Refining a helical minibinder against a sea cucumber protein

The target is the putative ribonuclease P protein subunit p14 of Stichopus japonicus: MEGEFERIVLKSPQYHYMMVQLDLFGAKANFDSDLFKNLIMKALKGLHGDVGGSISVDIIRFEKKSLKSILRVPSIGLVKVWSALTLYSSHNDKPCHFKVSKVSPHLPSLSVNSRDFTSELLLEKV

We start from this 65-residue binder: PPNLSPEERAREREKARVKREGDRERIGILHRYQVARESGDYAEAERLRALLLRKLAEVDAVLAQ

Co-folded model of the target and the binder:
């Protein structure tokens, strides 16, 4: 009963958004968004082969100092991306870990601080 | 139409159902893996990694038919 109601009401979203942070366990690295994207695609290709490499992953936001990011992924590929990131454990023979902290079909206020969100609200419709 | 017969539409619905159920299972395993790893339970994390890989392969095999 509940599952049938849910299918009737819910529409499958085209995209999901993932909040992801790369942890290098104290190692220093100068990552930019391009290198971060390449690491993601390496993880996808490593776990899923060419199917993983064909998944269109977009970096919506990237914070260089914290290595926090917001990714947009096709909903049909969400679990493959999530699995590849979660299981990825080393880069250039050094340990690393992607921590997936939130997954949502909406791009809610996922900003890294409330002032960025408040600034968007100051674009008031006055 | 989209160029799908009724039989083809039924096959696509079954693929979608299989994917939804497999997705739920794999997401559950992913959450348990992350908890095990963060708590330092590496034996459990390794078991969950192996389980996840097996489940990924099973769903891929079904959807490739």
């Amino acid at each position: 009963m509940e599952g049938e109601f849910e299918r009737i009401v819910l529409k499958s979203p085209q995209y999901h958004y993932m909040m992801v942070q790369l942890d290098l366990f104290g190692a220093k690295a100068n990552f930019d968004s391009d290198l971060f994207k390449n690491l993601i695609m390496k993880a996808l290709k490593g776990l899923h082969g060419d199917v993983g490499g064909s998944i269109s992953v977009d970096i919506i936001r990237f914070e260089k100092k914290s290595l926090k990011s917001i990714l947009r992924v096709p909903s049909i590929g969400l679990v493959k991306v999530w699995s590849a990131l979660t299981l990825y454990s080393s880069h250039n023979d050094k340990p690393c870990h992607f921590k997936v902290s939130k997954v949502s079909p909406h791009l809610p206020s996922l900003s890294v601080n409330s002032r960025d969100f408040t600034s968007e609200l100051l674009l008031e419709k006055v | 139409p989209p160029n799908l017969s009724p039989e083809e539409r039924a096959r696509e619905r079954e693929k979608a159902r299989v994917k939804r159920e497999g997705d739920r299972e794999r997401i559950g395993i992913l959450h348990r893996y992350q908890v095990a790893r963060e708590s330092g339970d590496y034996a459990e994390a390794e078991r969950l990694r192996a389980l996840l890989l097996r489940k990924l392969a099973e769903v891929d095999a079904v959807l490739a038919q």

The site on the target combines helical residues (L47, H48, V79, K80, W82, S83, T86 and L87), a strand from H97 to V100, and the loop residue I76. The binder meets it with two helices: the first carries the contacts from positions 19 to 37, and the second those from 49 to 60. Nothing here is measured; every structure and every effect on binding is a computed prediction.

Step 1. Honestly, the Q34E+R37A mutant looks like a step backward in predicted binding. The binder's Q34 hydrogen-bonds to the backbone of target V100, while its R37 lies against target H97 and hydrogen-bonds to it. Glutamate only grazes the target, and alanine makes no lasting contact. Both links to the strand go at once, so we cannot divide the blame.

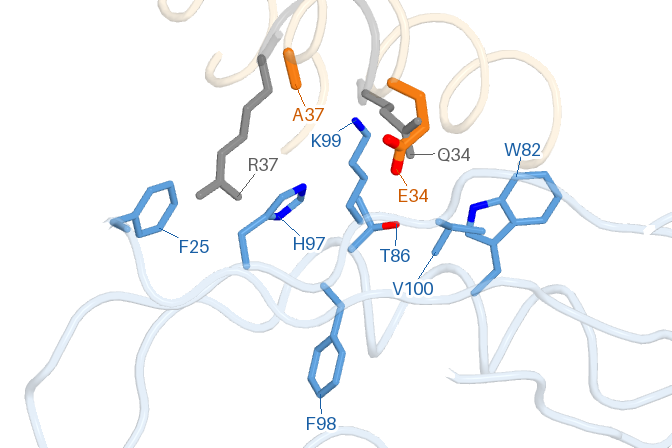
Q34E+R37A near target H97 and V100, with old side chains in gray, new ones in orange and target residues in blue. In every panel, a dashed line is a polar contact in that particular model; the text counts only contacts that most of the models share.

Step 2. We try K19Q+D23H; binding drops sharply, per the model. In the binder, K19 reaches the backbone of target I76, and D23 rests on target V79. The variant cannot be placed reliably, so we have no new contacts to explain the loss.

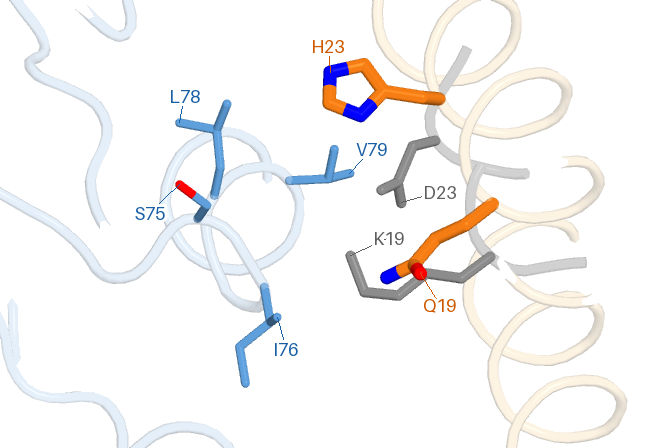
K19Q+D23H beside target I76 and V79.

Step 3. With Y33F+L56M, binding is expected to increase greatly. Phenylalanine covers target T86 and L87 just as tyrosine does. On the second helix, leucine only brushes the target, whereas the longer, flexible methionine settles against target L47 and H48. The binder's R37 also gains a hydrogen bond to the target's T86 backbone. Better filling at 56 is a plausible cause, though the mutations arrive together. We carry both forward.

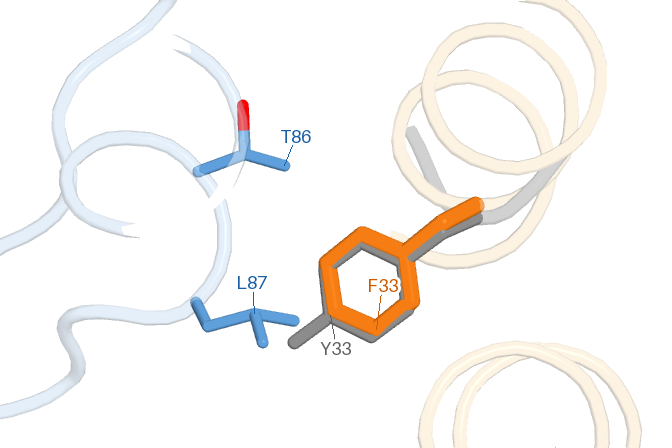
Y33F with target T86 and L87.

Step 4. The K19H+R26L+F33V mutant looks like a setback in the prediction. Leucine keeps the contact with target V79, but histidine lets go of target I76, and the small valine reaches target T86 without L87. The binder shifts, and its Q34 loses the bond to target V100. Shorter side chains at 19 and 33 may leave it less well braced.

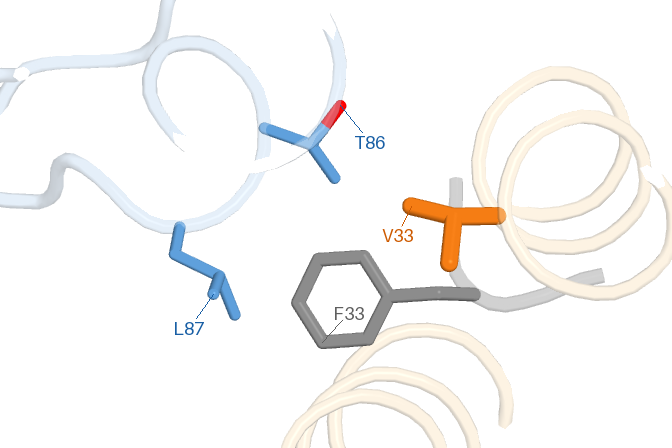
F33V with target T86 and L87.

Step 5. We try Q34N+L53V; modelled binding falls. Asparagine offers the same amide as glutamine on an arm one carbon shorter, and the bond to target V100 disappears, which suggests that reach matters. Position 53 is marginal with either residue, although valine loses a faint contact with target L87.

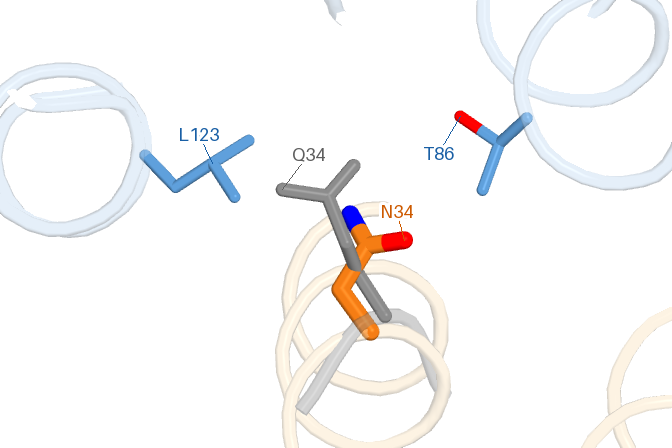
Q34N near target T86, with the old binder laid onto the new pose.

Step 6. With H31K, binding is expected to rise above that of the best design so far. By now the binder's H31 has no consistent contact, while lysine lies against target W82. A long, positively charged side chain suits a tryptophan ring, and that probably outweighs the binder's M56 slipping off target L47. We keep K31.

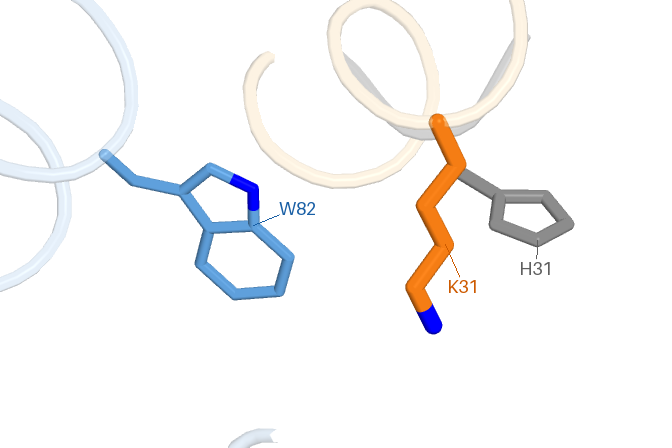
H31K next to target W82.

Step 7. Frankly, Q34I+R37Y looks like a large predicted loss. The binder's Q34 bonds to target V100, and its R37 to target H97 and the backbone of T86 and Y88. No trustworthy pose emerges for the variant. Isoleucine's side chain cannot hydrogen-bond, and tyrosine lacks arginine's multiple donors, so this network is presumably broken.

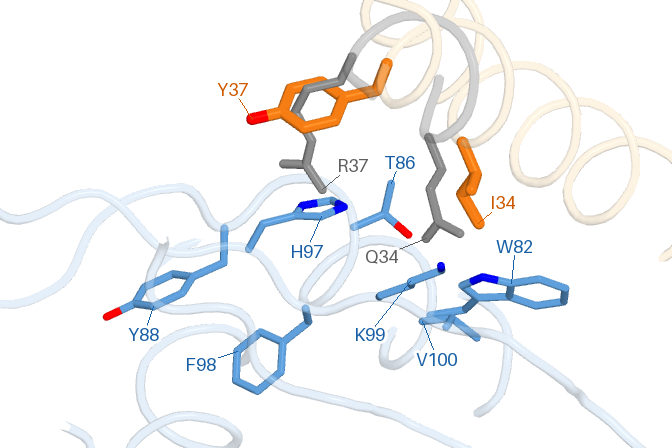
Q34I+R37Y among target T86, Y88, H97 and V100.

Step 8. We try D23W+Q34I+R37Q; binding drops steeply, per the model, again without a dependable pose. The same two strand contacts are replaced, and a bulky ring takes the place of aspartate beside target V79. Since step 7 fares badly without that ring, we learn little about tryptophan itself.

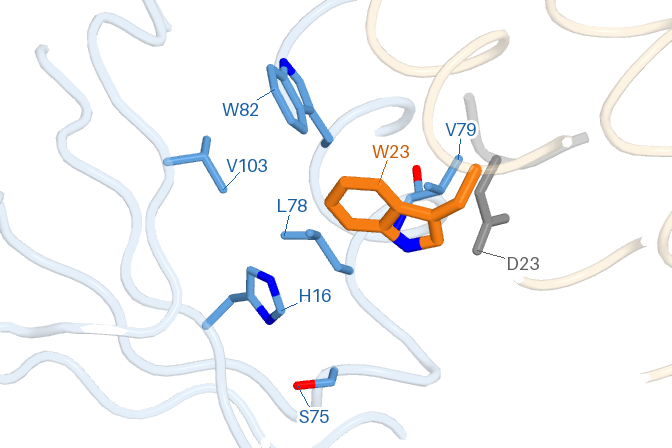
D23W near target V79 and W82, with the variant laid onto the earlier design's pose.

Step 9. With L30R+D60P, binding is expected to decrease. The binder's L30 sits against target W82, S83 and T86. Arginine instead hydrogen-bonds to target T86, C96 and H97, with the binder in a different pose. Proline gives up D60's salt bridge to target K80 and may disturb the helix. The new polar bonds apparently do not repay what is lost.

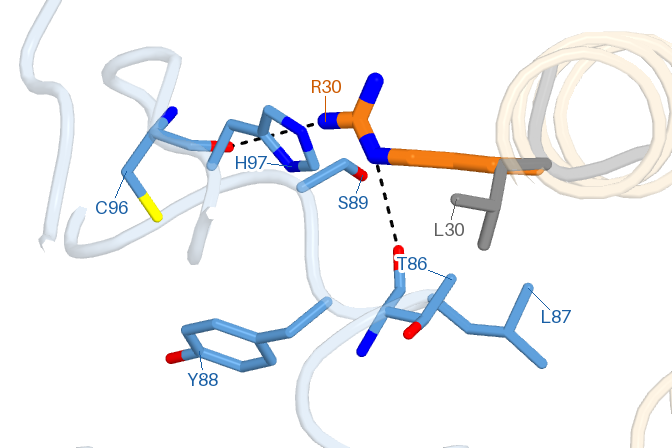
L30R near target T86, C96 and H97, with the old binder laid onto the new pose.

Step 10. The R26M+E38D+D60Y mutant looks like an improvement in predicted binding. Methionine keeps the contact with target V79 while removing a positive charge near target K80. Tyrosine trades the salt bridge for packing against that lysine, and the shorter D38 largely withdraws from target K99. The binder's K19 regains its bond to the target's I76 backbone, and its R37 adds one to that of F98. No single mutation can claim the credit, and we keep all three.

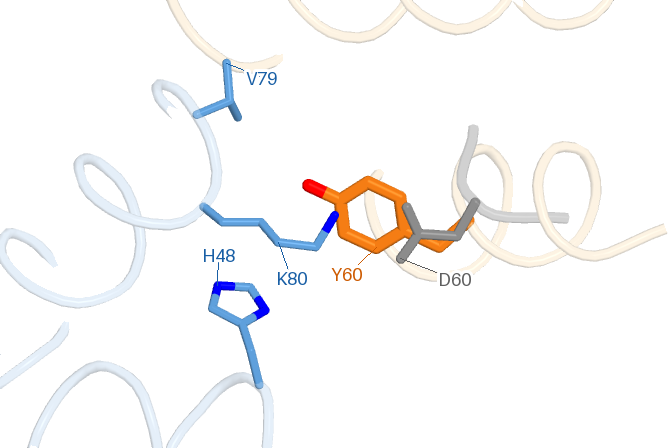
D60Y with target H48, V79 and K80.

Step 11. We try D23E+I27V+F33Q; computed binding drops heavily. Glutamate still meets target V79, but valine loses that residue and holds only W82, while glutamine keeps target T86 and loses L87. The binder's K19 and R37 each lose a backbone bond. Thinner hydrophobic coverage is the likely problem, and a new salt bridge from binder D38 to target K99 does not rescue it.

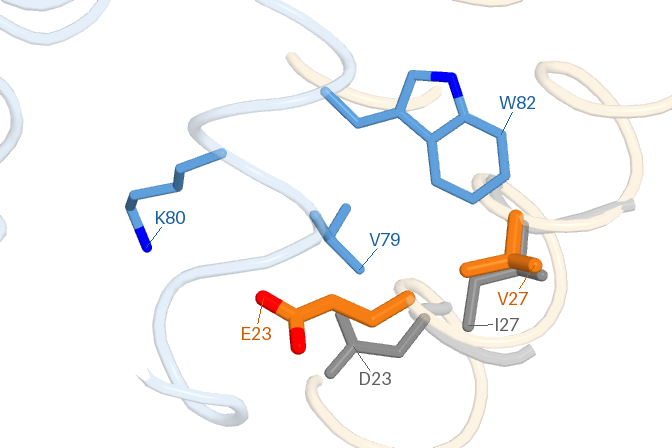
D23E+I27V near target V79 and W82, with the old binder laid onto the new pose.

Step 12. With Q34I+L52M, binding is expected to weaken. Isoleucine leans on target T86, abandoning K99 and V100, and the binder's R37, though unchanged, loses its bonds to target H97 and F98. Methionine only skims target L87, where leucine sits snugly. Q34 may therefore help hold R37 against the strand, although L52M clouds that reading.

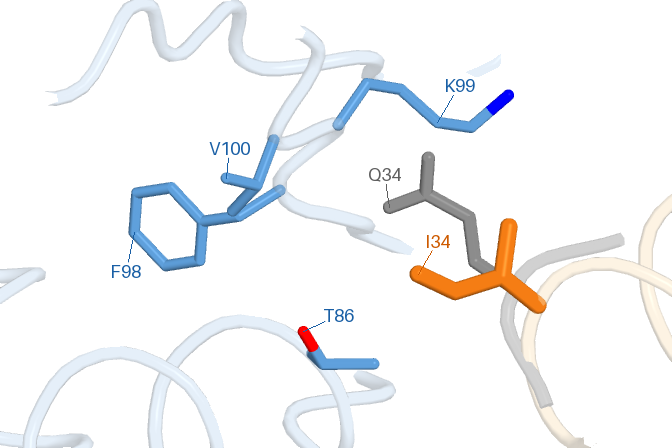
Q34I near target T86, K99 and V100.

Step 13. The K19Q+R49S+Y60W mutant looks like a step down in the model. Glutamine loses the bond to target I76, and serine hardly reaches target L87, which arginine's long stem covers. Tryptophan adds target H48 to the K80 contact, but the binder's M56 leaves target L47. The two shortened side chains plausibly cost more than the larger ring adds.

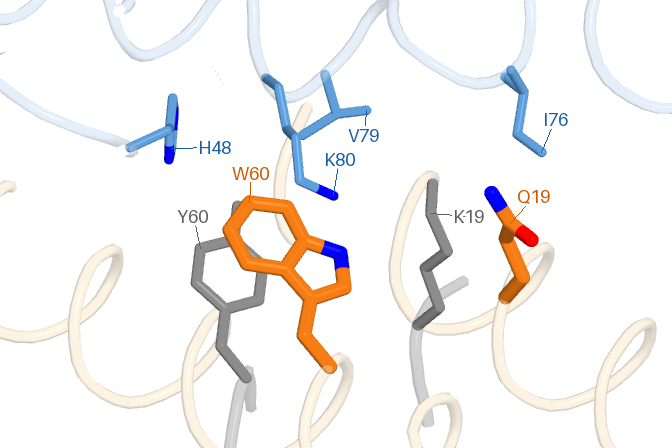
K19Q+Y60W with target H48, I76 and K80.

Step 14. We try F33Y; binding holds steady, per the model. Either ring covers target T86 and L87, so the hydroxyl seems to matter little. That points toward L56M as the source of the gain in step 3, though the surrounding design has since changed. We stay with F33.

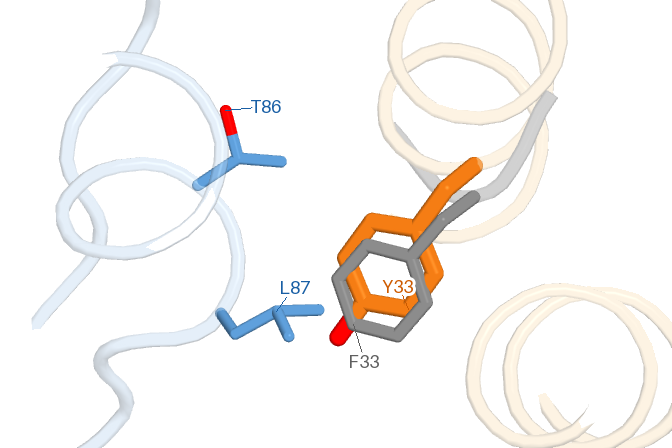
F33Y with target T86 and L87.

Step 15. With M56R, binding is expected to fall far below that of the best design so far. Methionine rests on target L47, whereas arginine turns to target H16 and L78. The binder shifts, its Y60 leaves target K80, and its Q34 stops lying against target K99 and V100. A charge seems poorly tolerated in this hydrophobic spot.

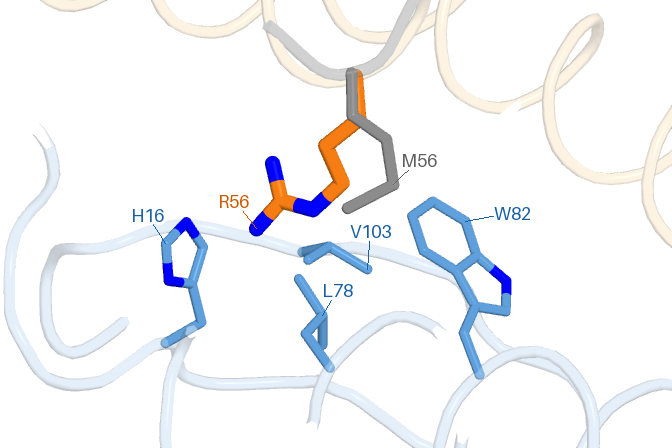
M56R near target H16 and L78, with the old binder laid onto the new pose.

Step 16. Honestly, the R49Y mutant looks like a major predicted setback. Arginine lies along target L87, but tyrosine ends up against target V79, with the binder in another pose. The rigid ring may not fit where a flexible chain does, though the contacts alone do not explain the move.

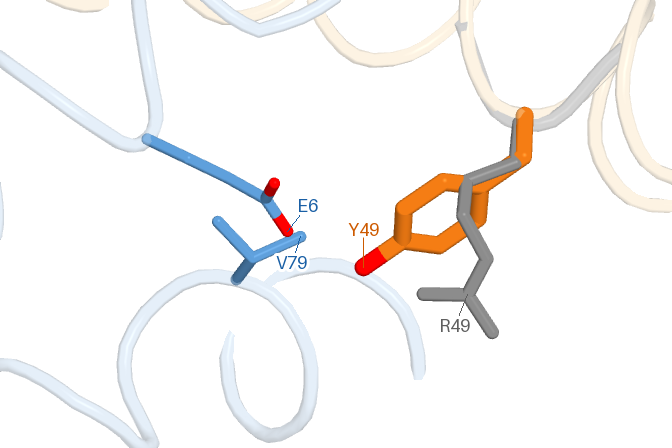
R49Y near target E6 and V79, with the old binder laid onto the new pose.

The best design overall comes from step 10 and carries R26M+H31K+Y33F+E38D+L56M+D60Y. It is predicted to bind far better than the start, with a confidently modelled interface: PPNLSPEERAREREKARVKREGDREMIGILKRFQVARDSGDYAEAERLRALLLRKMAEVYAVLAQ

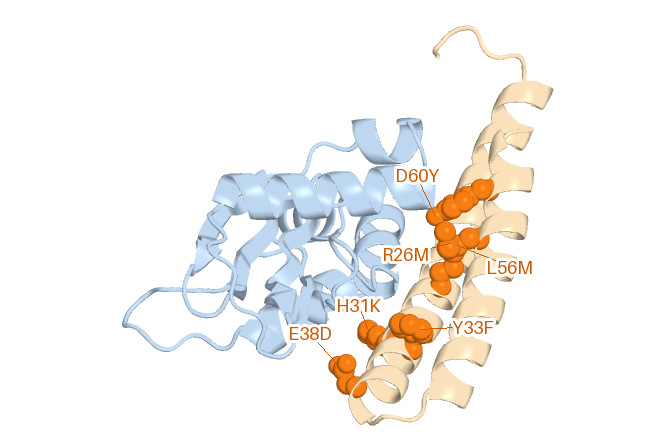
The final complex, with the target in pale blue, the binder in pale orange and side chains that differ from the start as orange spheres.

So what does this target want? The predictions favor hydrophobic coverage of its helices: binder I27 and L30 around target V79 and W82, an aromatic ring at 33 over target T86 and L87, L52 beside target L87, and methionine at 56 against target L47. Around that core, they favor long side chains, with binder K31 on target W82 and binder R49 on target L87. Binder M26 and Y60 fit too, though their benefit appears only in combination.

At the edges, the predictions favor hydrogen-bond donors with reach: binder K19 to the target's I76 backbone, and binder Q34 and R37 to its strand. Every variant replacing one of these fares worse, albeit always with other mutations present. The changes to avoid, by these predictions, are removing those donors, thinning the hydrophobic core, and placing arginine at 56 or tyrosine at 49.